Q: The target is a DUF3572 domain-containing protein from Jannaschia: MKQDDAEVIALNALAWIAGADLLDTFQSSTGVDRDTIRQAAQDPELLGAVLDFVMMDDDWVQGVCRAQSLRHETFLAARAALPGGQSPHWT

The starting nanobody, numbered sequentially along its chain, is: QVQLQESGGGLVQPGGSLTLSCAASGYFIFLITVGWFRQAPGKENEGVAAIIGVGGDITYADSVKGRFTISRDNAKDTVYLRMNSLKPEDTAIYYCASVVPGGRSGEPKYYWGQGTQVTVSS

Computed backbone of the complex, before any changes:
Amino acid sequence: MKQDDAEVIALNALAWIAGADLLDTFQSSTGVDRDTIRQAAQDPELLGAVLDFVMMDDDWVQGVCRAQSLRHETFLAARAALPGGQSPHWT
Amino acid sequence: QVQLQESGGGLVQPGGSLTLSCAASGYFIFLITVGWFRQAPGKENEGVAAIIGVGGDITYADSVKGRFTISRDNAKDTVYLRMNSLKPEDTAIYYCASVVPGGRSGEPKYYWGQGTQVTVSS
Repeated sequence: MKQDDAEVIALNALAWIAGADLLDTFQSSTGVDRDTIRQAAQDPELLGAVLDFVMMDDDWVQGVCRAQSLRHETFLAARAALPGGQSPHWT
Repeated sequence: QVQLQESGGGLVQPGGSLTLSCAASGYFIFLITVGWFRQAPGKENEGVAAIIGVGGDITYADSVKGRFTISRDNAKDTVYLRMNSLKPEDTAIYYCASVVPGGRSGEPKYYWGQGTQVTVSS
């Protein structure tokens, strides 16, 4: 997946967050202010954080995927195509 | 909740120009679909132009292509309709409307402005 395609998916996820009345929760969770949100189209790191926020709740992932007619695998591929999305996980 | 306020309507001669504005409050304009519709006396409501979602794809009705330009200013949360080469047939009430993506319910929400009159008359 190209980064440009992943950026569109993340922007539409941000629109879903706003329509779901989760925007205040997103800002509290990430520390991001409204001016930073206005520049989201030029901020791939923020767009990665949008998808990370959505992944905090499986119901939110399902809502985002339904709104965009995405398969879950396509959603995960979008996260991987944005900054910080391909980090190895060791616990 | 989105609130939409149109401005910029008025009386203009054929061949003239006007720019309509649609100021949105309660939402970020770049996250929603915003369009212009018009209703002439005795006619059905007609879509004129729209900027679709965060991707910003633009559509026009065939009757206005090449004469009207839709744009948005994300810093001001405002959508504009620049109307050039106006004709008497463009006389109508112009409405700004928005479609907000459905949240958890999945149902999109629709919001309409109050309308602004555009009259093209010699």

A: All structures and binding outcomes discussed here are computed predictions rather than measurements.

Q: What happens when the first candidate changes the binder's lysine 109 to arginine, in CDR3?

A: Predicted binding is essentially unchanged, so the starting design remains the reference. Lys109 only grazes target Gly19, whereas arginine hydrogen-bonds to that residue's backbone and forms a salt bridge with target Asp21. These added contacts bring no clear benefit.

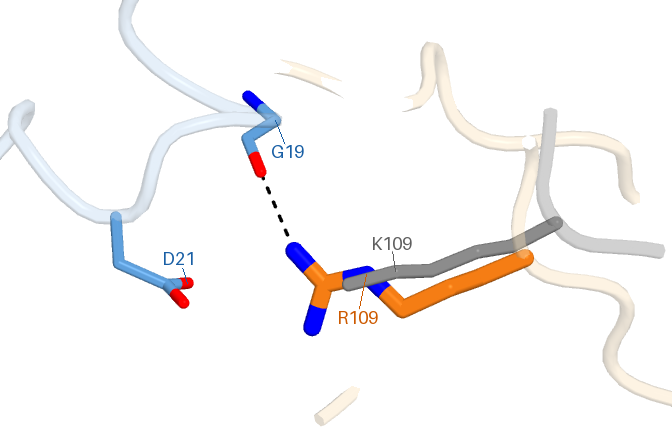
Lysine 109 (gray) to arginine (orange), with target Gly19 and Asp21 in blue. Dashes in these pictures mark polar contacts in a single prediction; the text follows the consensus of the predictions, so the two can differ.

Q: What about phenylalanine 30 to asparagine, in CDR1?

A: Predicted binding is weaker. Phe30 rests against target Ile37 and Arg38, while the asparagine candidate cannot be placed reliably. A small polar amide probably covers that surface poorly.

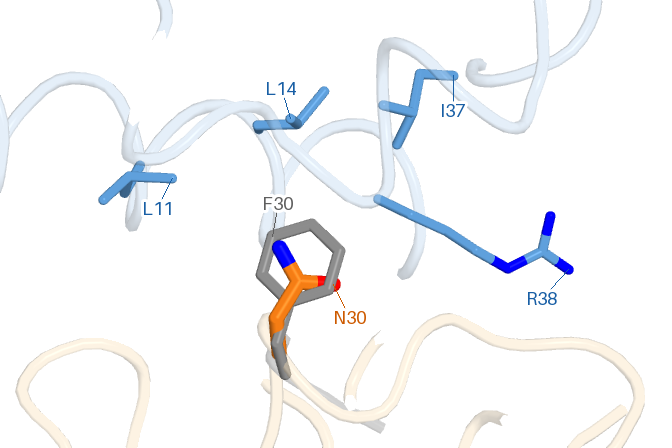
Phenylalanine 30 to asparagine, near target Ile37 and Arg38.

Q: And phenylalanine 30 to serine?

A: This comes out behind the reference in the prediction, with an uncertain pose. Serine is smaller still and also polar, so it likely offers target Ile37 little nonpolar contact.

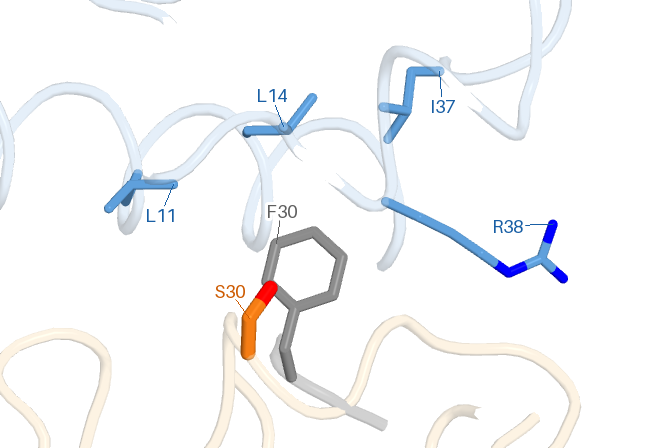
Phenylalanine 30 to serine, with target Leu11, Leu14, Ile37 and Arg38.

Q: How does leucine 31 to isoleucine, next door in CDR1, fare?

A: The substitution is computed to be unfavorable. Leu31 lies against Leu14 and Ala15 on a target helix, and no dependable arrangement emerges with isoleucine. Both are hydrophobic and equal in size, so branching closer to the backbone may spoil the fit.

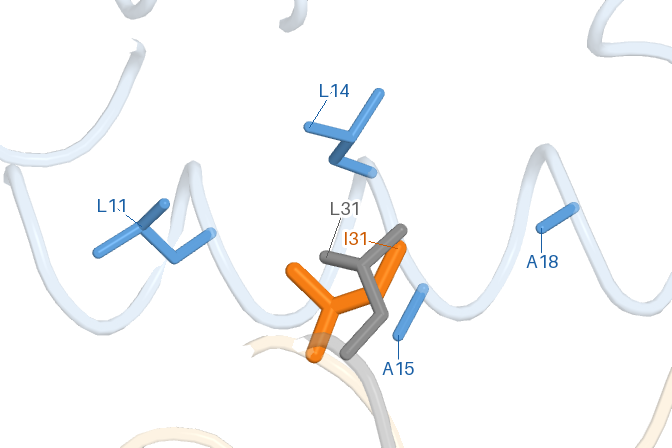
Leucine 31 to isoleucine, beside target Leu14 and Ala15.

Q: What does phenylalanine 28 to serine do, also in CDR1?

A: It is expected to hurt. Phe28 nestles among target Leu23, Arg34, Ile37 and Arg38, where even the arginines offer carbon chains for a ring to lean on. Serine presumably leaves that space empty, though its own contacts are uncertain.

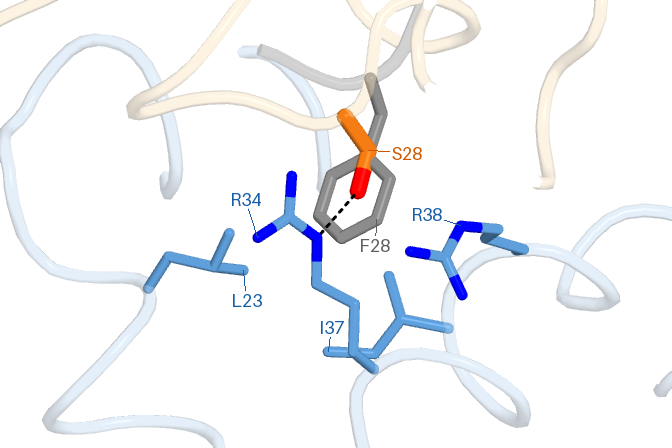
Phenylalanine 28 to serine, among target Leu23, Arg34, Ile37 and Arg38.

Q: And phenylalanine 28 to tyrosine?

A: Predicted binding is reduced, and the pose becomes unreliable. Tyrosine keeps the ring and adds only a hydroxyl, which may lack room or a hydrogen-bonding partner near target Leu23 and Ile37.

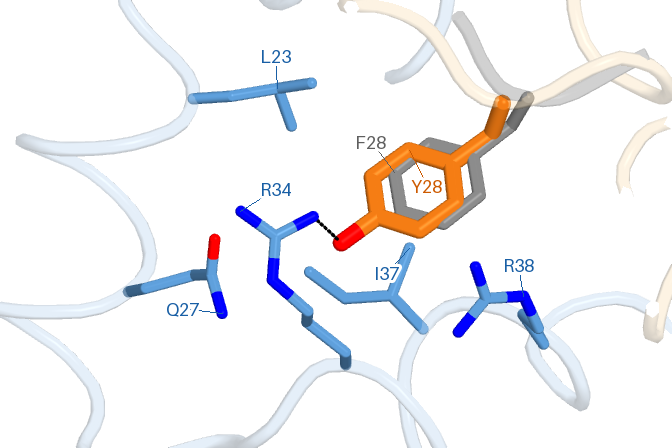
Phenylalanine 28 to tyrosine, with target Leu23, Gln27, Arg34, Ile37 and Arg38.

Q: What about phenylalanine 28 to arginine?

A: This candidate falls behind in the prediction. Its placement is unresolved, but exchanging a nonpolar ring for a positive charge beside target Arg34 and Arg38 plausibly causes repulsion.

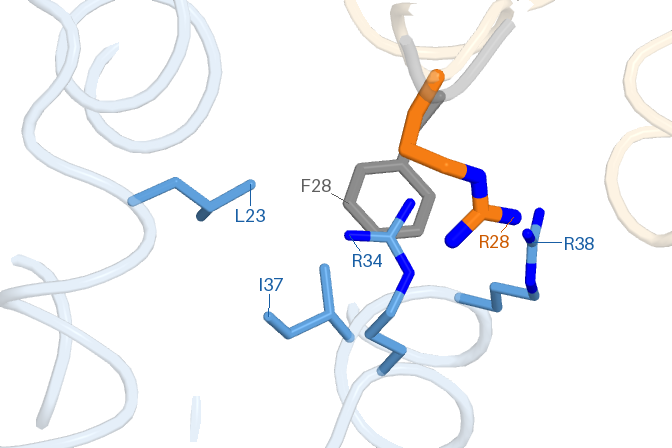
Phenylalanine 28 to arginine, laid onto the reference pose near target Arg34 and Arg38.

Q: What if phenylalanine 28 to proline is paired with lysine 109 to glutamate?

A: Together they are computed to be unfavorable, with no trustworthy pose. Proline removes the aromatic ring and constrains the loop, while glutamate reverses a charge near target Gly19. The earlier candidates make position 28 the likelier cause, but this pair cannot separate the effects.

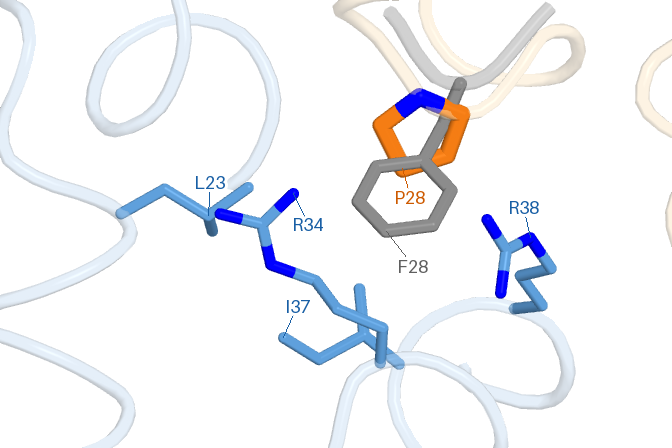
Phenylalanine 28 to proline, with target Leu23, Arg34, Ile37 and Arg38.

Q: How about leucine 31 to valine?

A: Predicted binding is weaker, and the new contacts cannot be assigned. Valine branches early, like isoleucine, which again suggests that leucine's shape matters for reaching target Leu14 and Ala15.

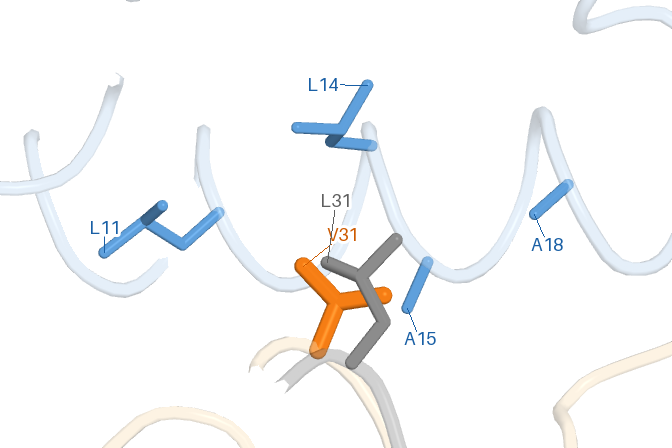
Leucine 31 to valine, near target Leu14 and Ala15.

Q: And phenylalanine 30 to tryptophan?

A: It is expected to hurt, so the starting design is still the reference. The pose is doubtful, and the larger ring may crowd target Ile37 and Arg38. Hydrophobic character alone seems insufficient here.

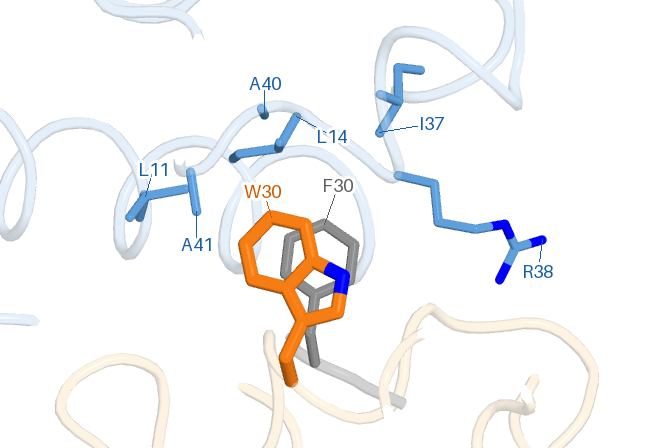
Phenylalanine 30 to tryptophan, near target Ile37, Arg38, Ala40 and Ala41.

Q: What comes of phenylalanine 30 to valine together with arginine 104 to tryptophan, in CDR3?

A: Predicted binding is stronger, and this candidate becomes the reference. Val30 only skims target Ile37, Arg38 and Ala41, while the binder's framework Asp77 now leans against Arg38, its salt-bridge partner. Where Arg104 met target Trp16 and Leu22, Trp104 lies against Trp16, Ala20, Asp59 and Trp60 and hydrogen-bonds to the Ala20 backbone. A broad ring with a hydrogen-bond donor plausibly suits this aromatic patch, but neither substitution can be credited alone.

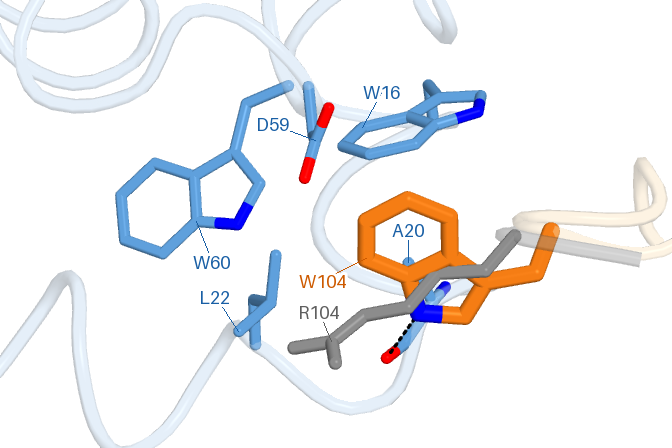
Arginine 104 to tryptophan, with target Trp16, Ala20, Leu22, Asp59 and Trp60.

Q: From there, what does tyrosine 27 to histidine do in CDR1?

A: Predicted binding is sharply reduced, so the reference stands. Tyr27 contacts target Ala18 and hydrogen-bonds to the Gly19 backbone. The shorter histidine may fail to hold this edge, although the pose is too uncertain to tell.

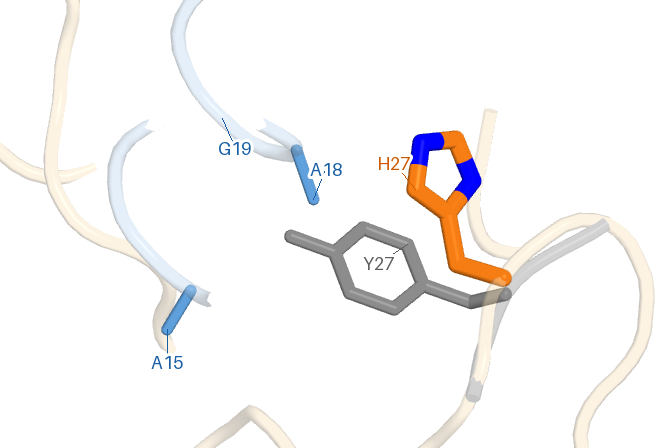
Tyrosine 27 to histidine, beside target Ala15, Ala18 and Gly19.

Q: What about leucine 31 to isoleucine plus glycine 103 to arginine, in CDR3?

A: The pair comes out far behind in the prediction, without a settled pose. Gly103 hydrogen-bonds through its backbone to target Trp16, and a long side chain could disturb that close approach. Isoleucine is already unfavorable in the starting design, so arginine's share is unclear.

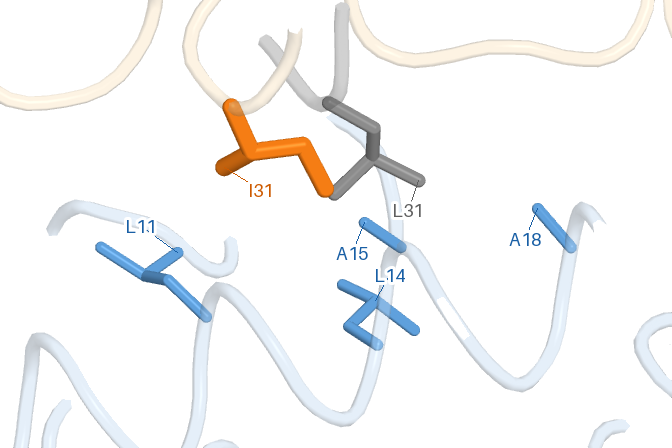
Leucine 31 to isoleucine, with target Leu11, Leu14, Ala15 and Ala18.

Q: And lysine 109 to glutamate by itself?

A: Predicted binding is about the same, and the reference keeps lysine. Neither side chain has a lasting contact with the target, which may explain why charge matters little. The hydrogen bond from binder Tyr27 to target Gly19 disappears without evident cost.

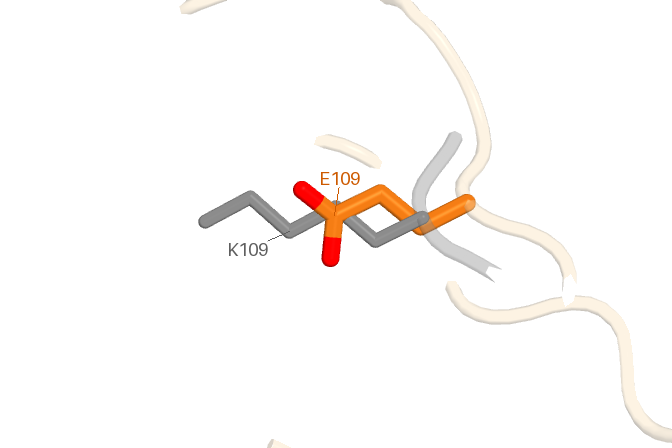
Lysine 109 to glutamate, with no target residue close enough to draw.

Q: How does glycine 55 to arginine, in CDR2, fare?

A: It is computed to be favorable and is carried into the reference. Gly55 has no persistent contact, whereas Arg55 forms a salt bridge with target Asp5 and lies along Val8, probably adding an anchor. Binder Val54 also reaches Val8, and binder Tyr27 moves its hydrogen bond from the backbone of target Gly19 to that of Ala15.

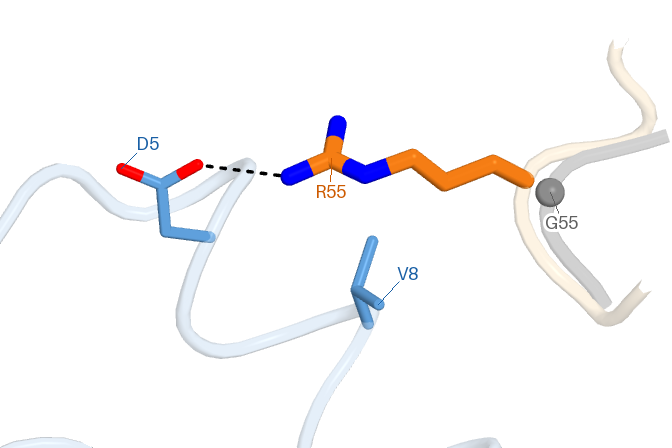
Glycine 55 to arginine, with target Asp5 and Val8.

Q: What does tyrosine 27 to histidine do in this reference?

A: Predicted binding is greatly improved, making this candidate the new reference. Tyrosine's hydrogen bond to target Ala15 is gone, and His27 only brushes target Ala18 and Arg34, while binder Leu31 gains contact with target Leu11. These contacts hardly explain so large a gain. Only Arg55 distinguishes this from the earlier histidine candidate, so perhaps its anchoring lets a smaller residue at 27 ease the loop into place.

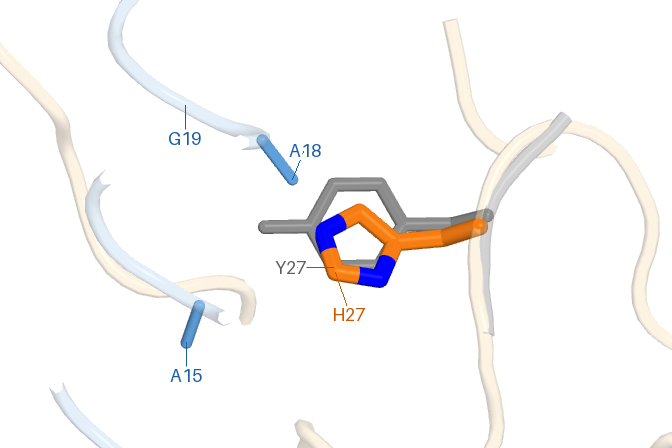
Tyrosine 27 to histidine, near target Ala15, Ala18 and Gly19.

Q: What about valine 30 to glutamate?

A: It is expected to hurt badly, so valine stays. Val30 sits against target Arg38, and although glutamate could in principle pair with that arginine, no credible pose results. The nonpolar surroundings may make a charge costly to bury.

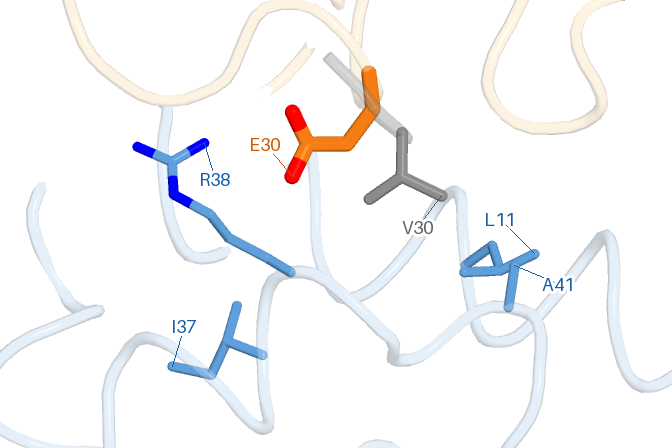
Valine 30 to glutamate, with target Leu11, Ile37, Arg38 and Ala41.

Q: And histidine 27 to asparagine with glycine 103 to leucine?

A: Predicted binding is much weaker, with the binder's placement unclear. Asparagine replaces a ring that lightly touches target Ala18 and Arg34, and leucine adds bulk where the backbone meets target Trp16. Both candidates that replace Gly103 fare poorly, but each carries another substitution, so a need for glycine remains an inference.

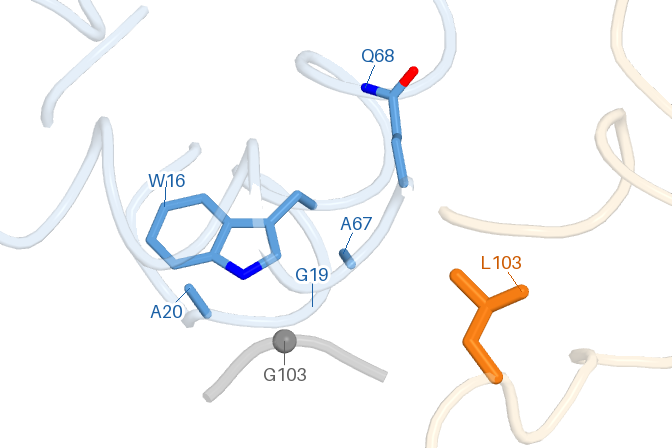
Glycine 103 to leucine, laid onto the reference pose near target Trp16, Gly19 and Ala20.

Q: Which design is best overall?

A: It combines tyrosine 27 to histidine, phenylalanine 30 to valine, glycine 55 to arginine and arginine 104 to tryptophan. It comes out far ahead of the start in the prediction, with a confidently modelled interface.

Its sequence is: QVQLQESGGGLVQPGGSLTLSCAASGHFIVLITVGWFRQAPGKENEGVAAIIGVRGDITYADSVKGRFTISRDNAKDTVYLRMNSLKPEDTAIYYCASVVPGGWSGEPKYYWGQGTQVTVSS

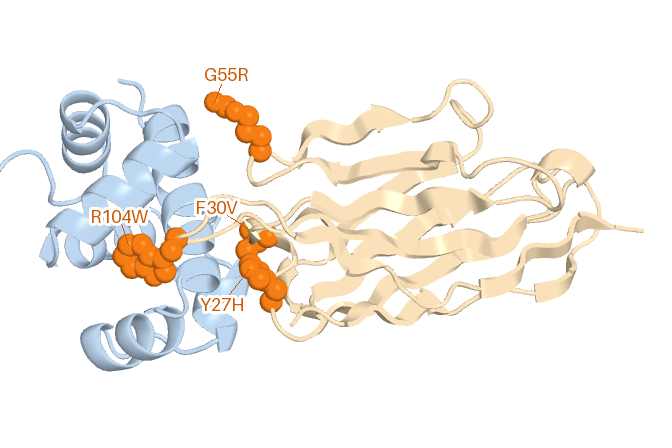
The final complex, with the target pale blue, the binder pale orange and the substituted side chains as orange spheres.

Q: What does this target want from a binder?

A: The predictions favor closely fitted nonpolar side chains against the target's helices: phenylalanine at 28 for the patch around Leu23 and Ile37, and leucine at 31 for Leu11, Leu14 and Ala15. They also favor arginine at 55 facing target Asp5, and valine at 30 together with tryptophan at 104, which meets target Trp16 and Trp60. Histidine at 27 is favored only with Arg55 present. Binder Val54, Asp77 and Pro101 add contacts, though no candidate tests them.

The predictions argue against small polar, acidic or oversized residues at 30, early branching at 31, replacing Phe28 even with tyrosine, and probably bulk at Gly103. Position 109 appears to accept either charge.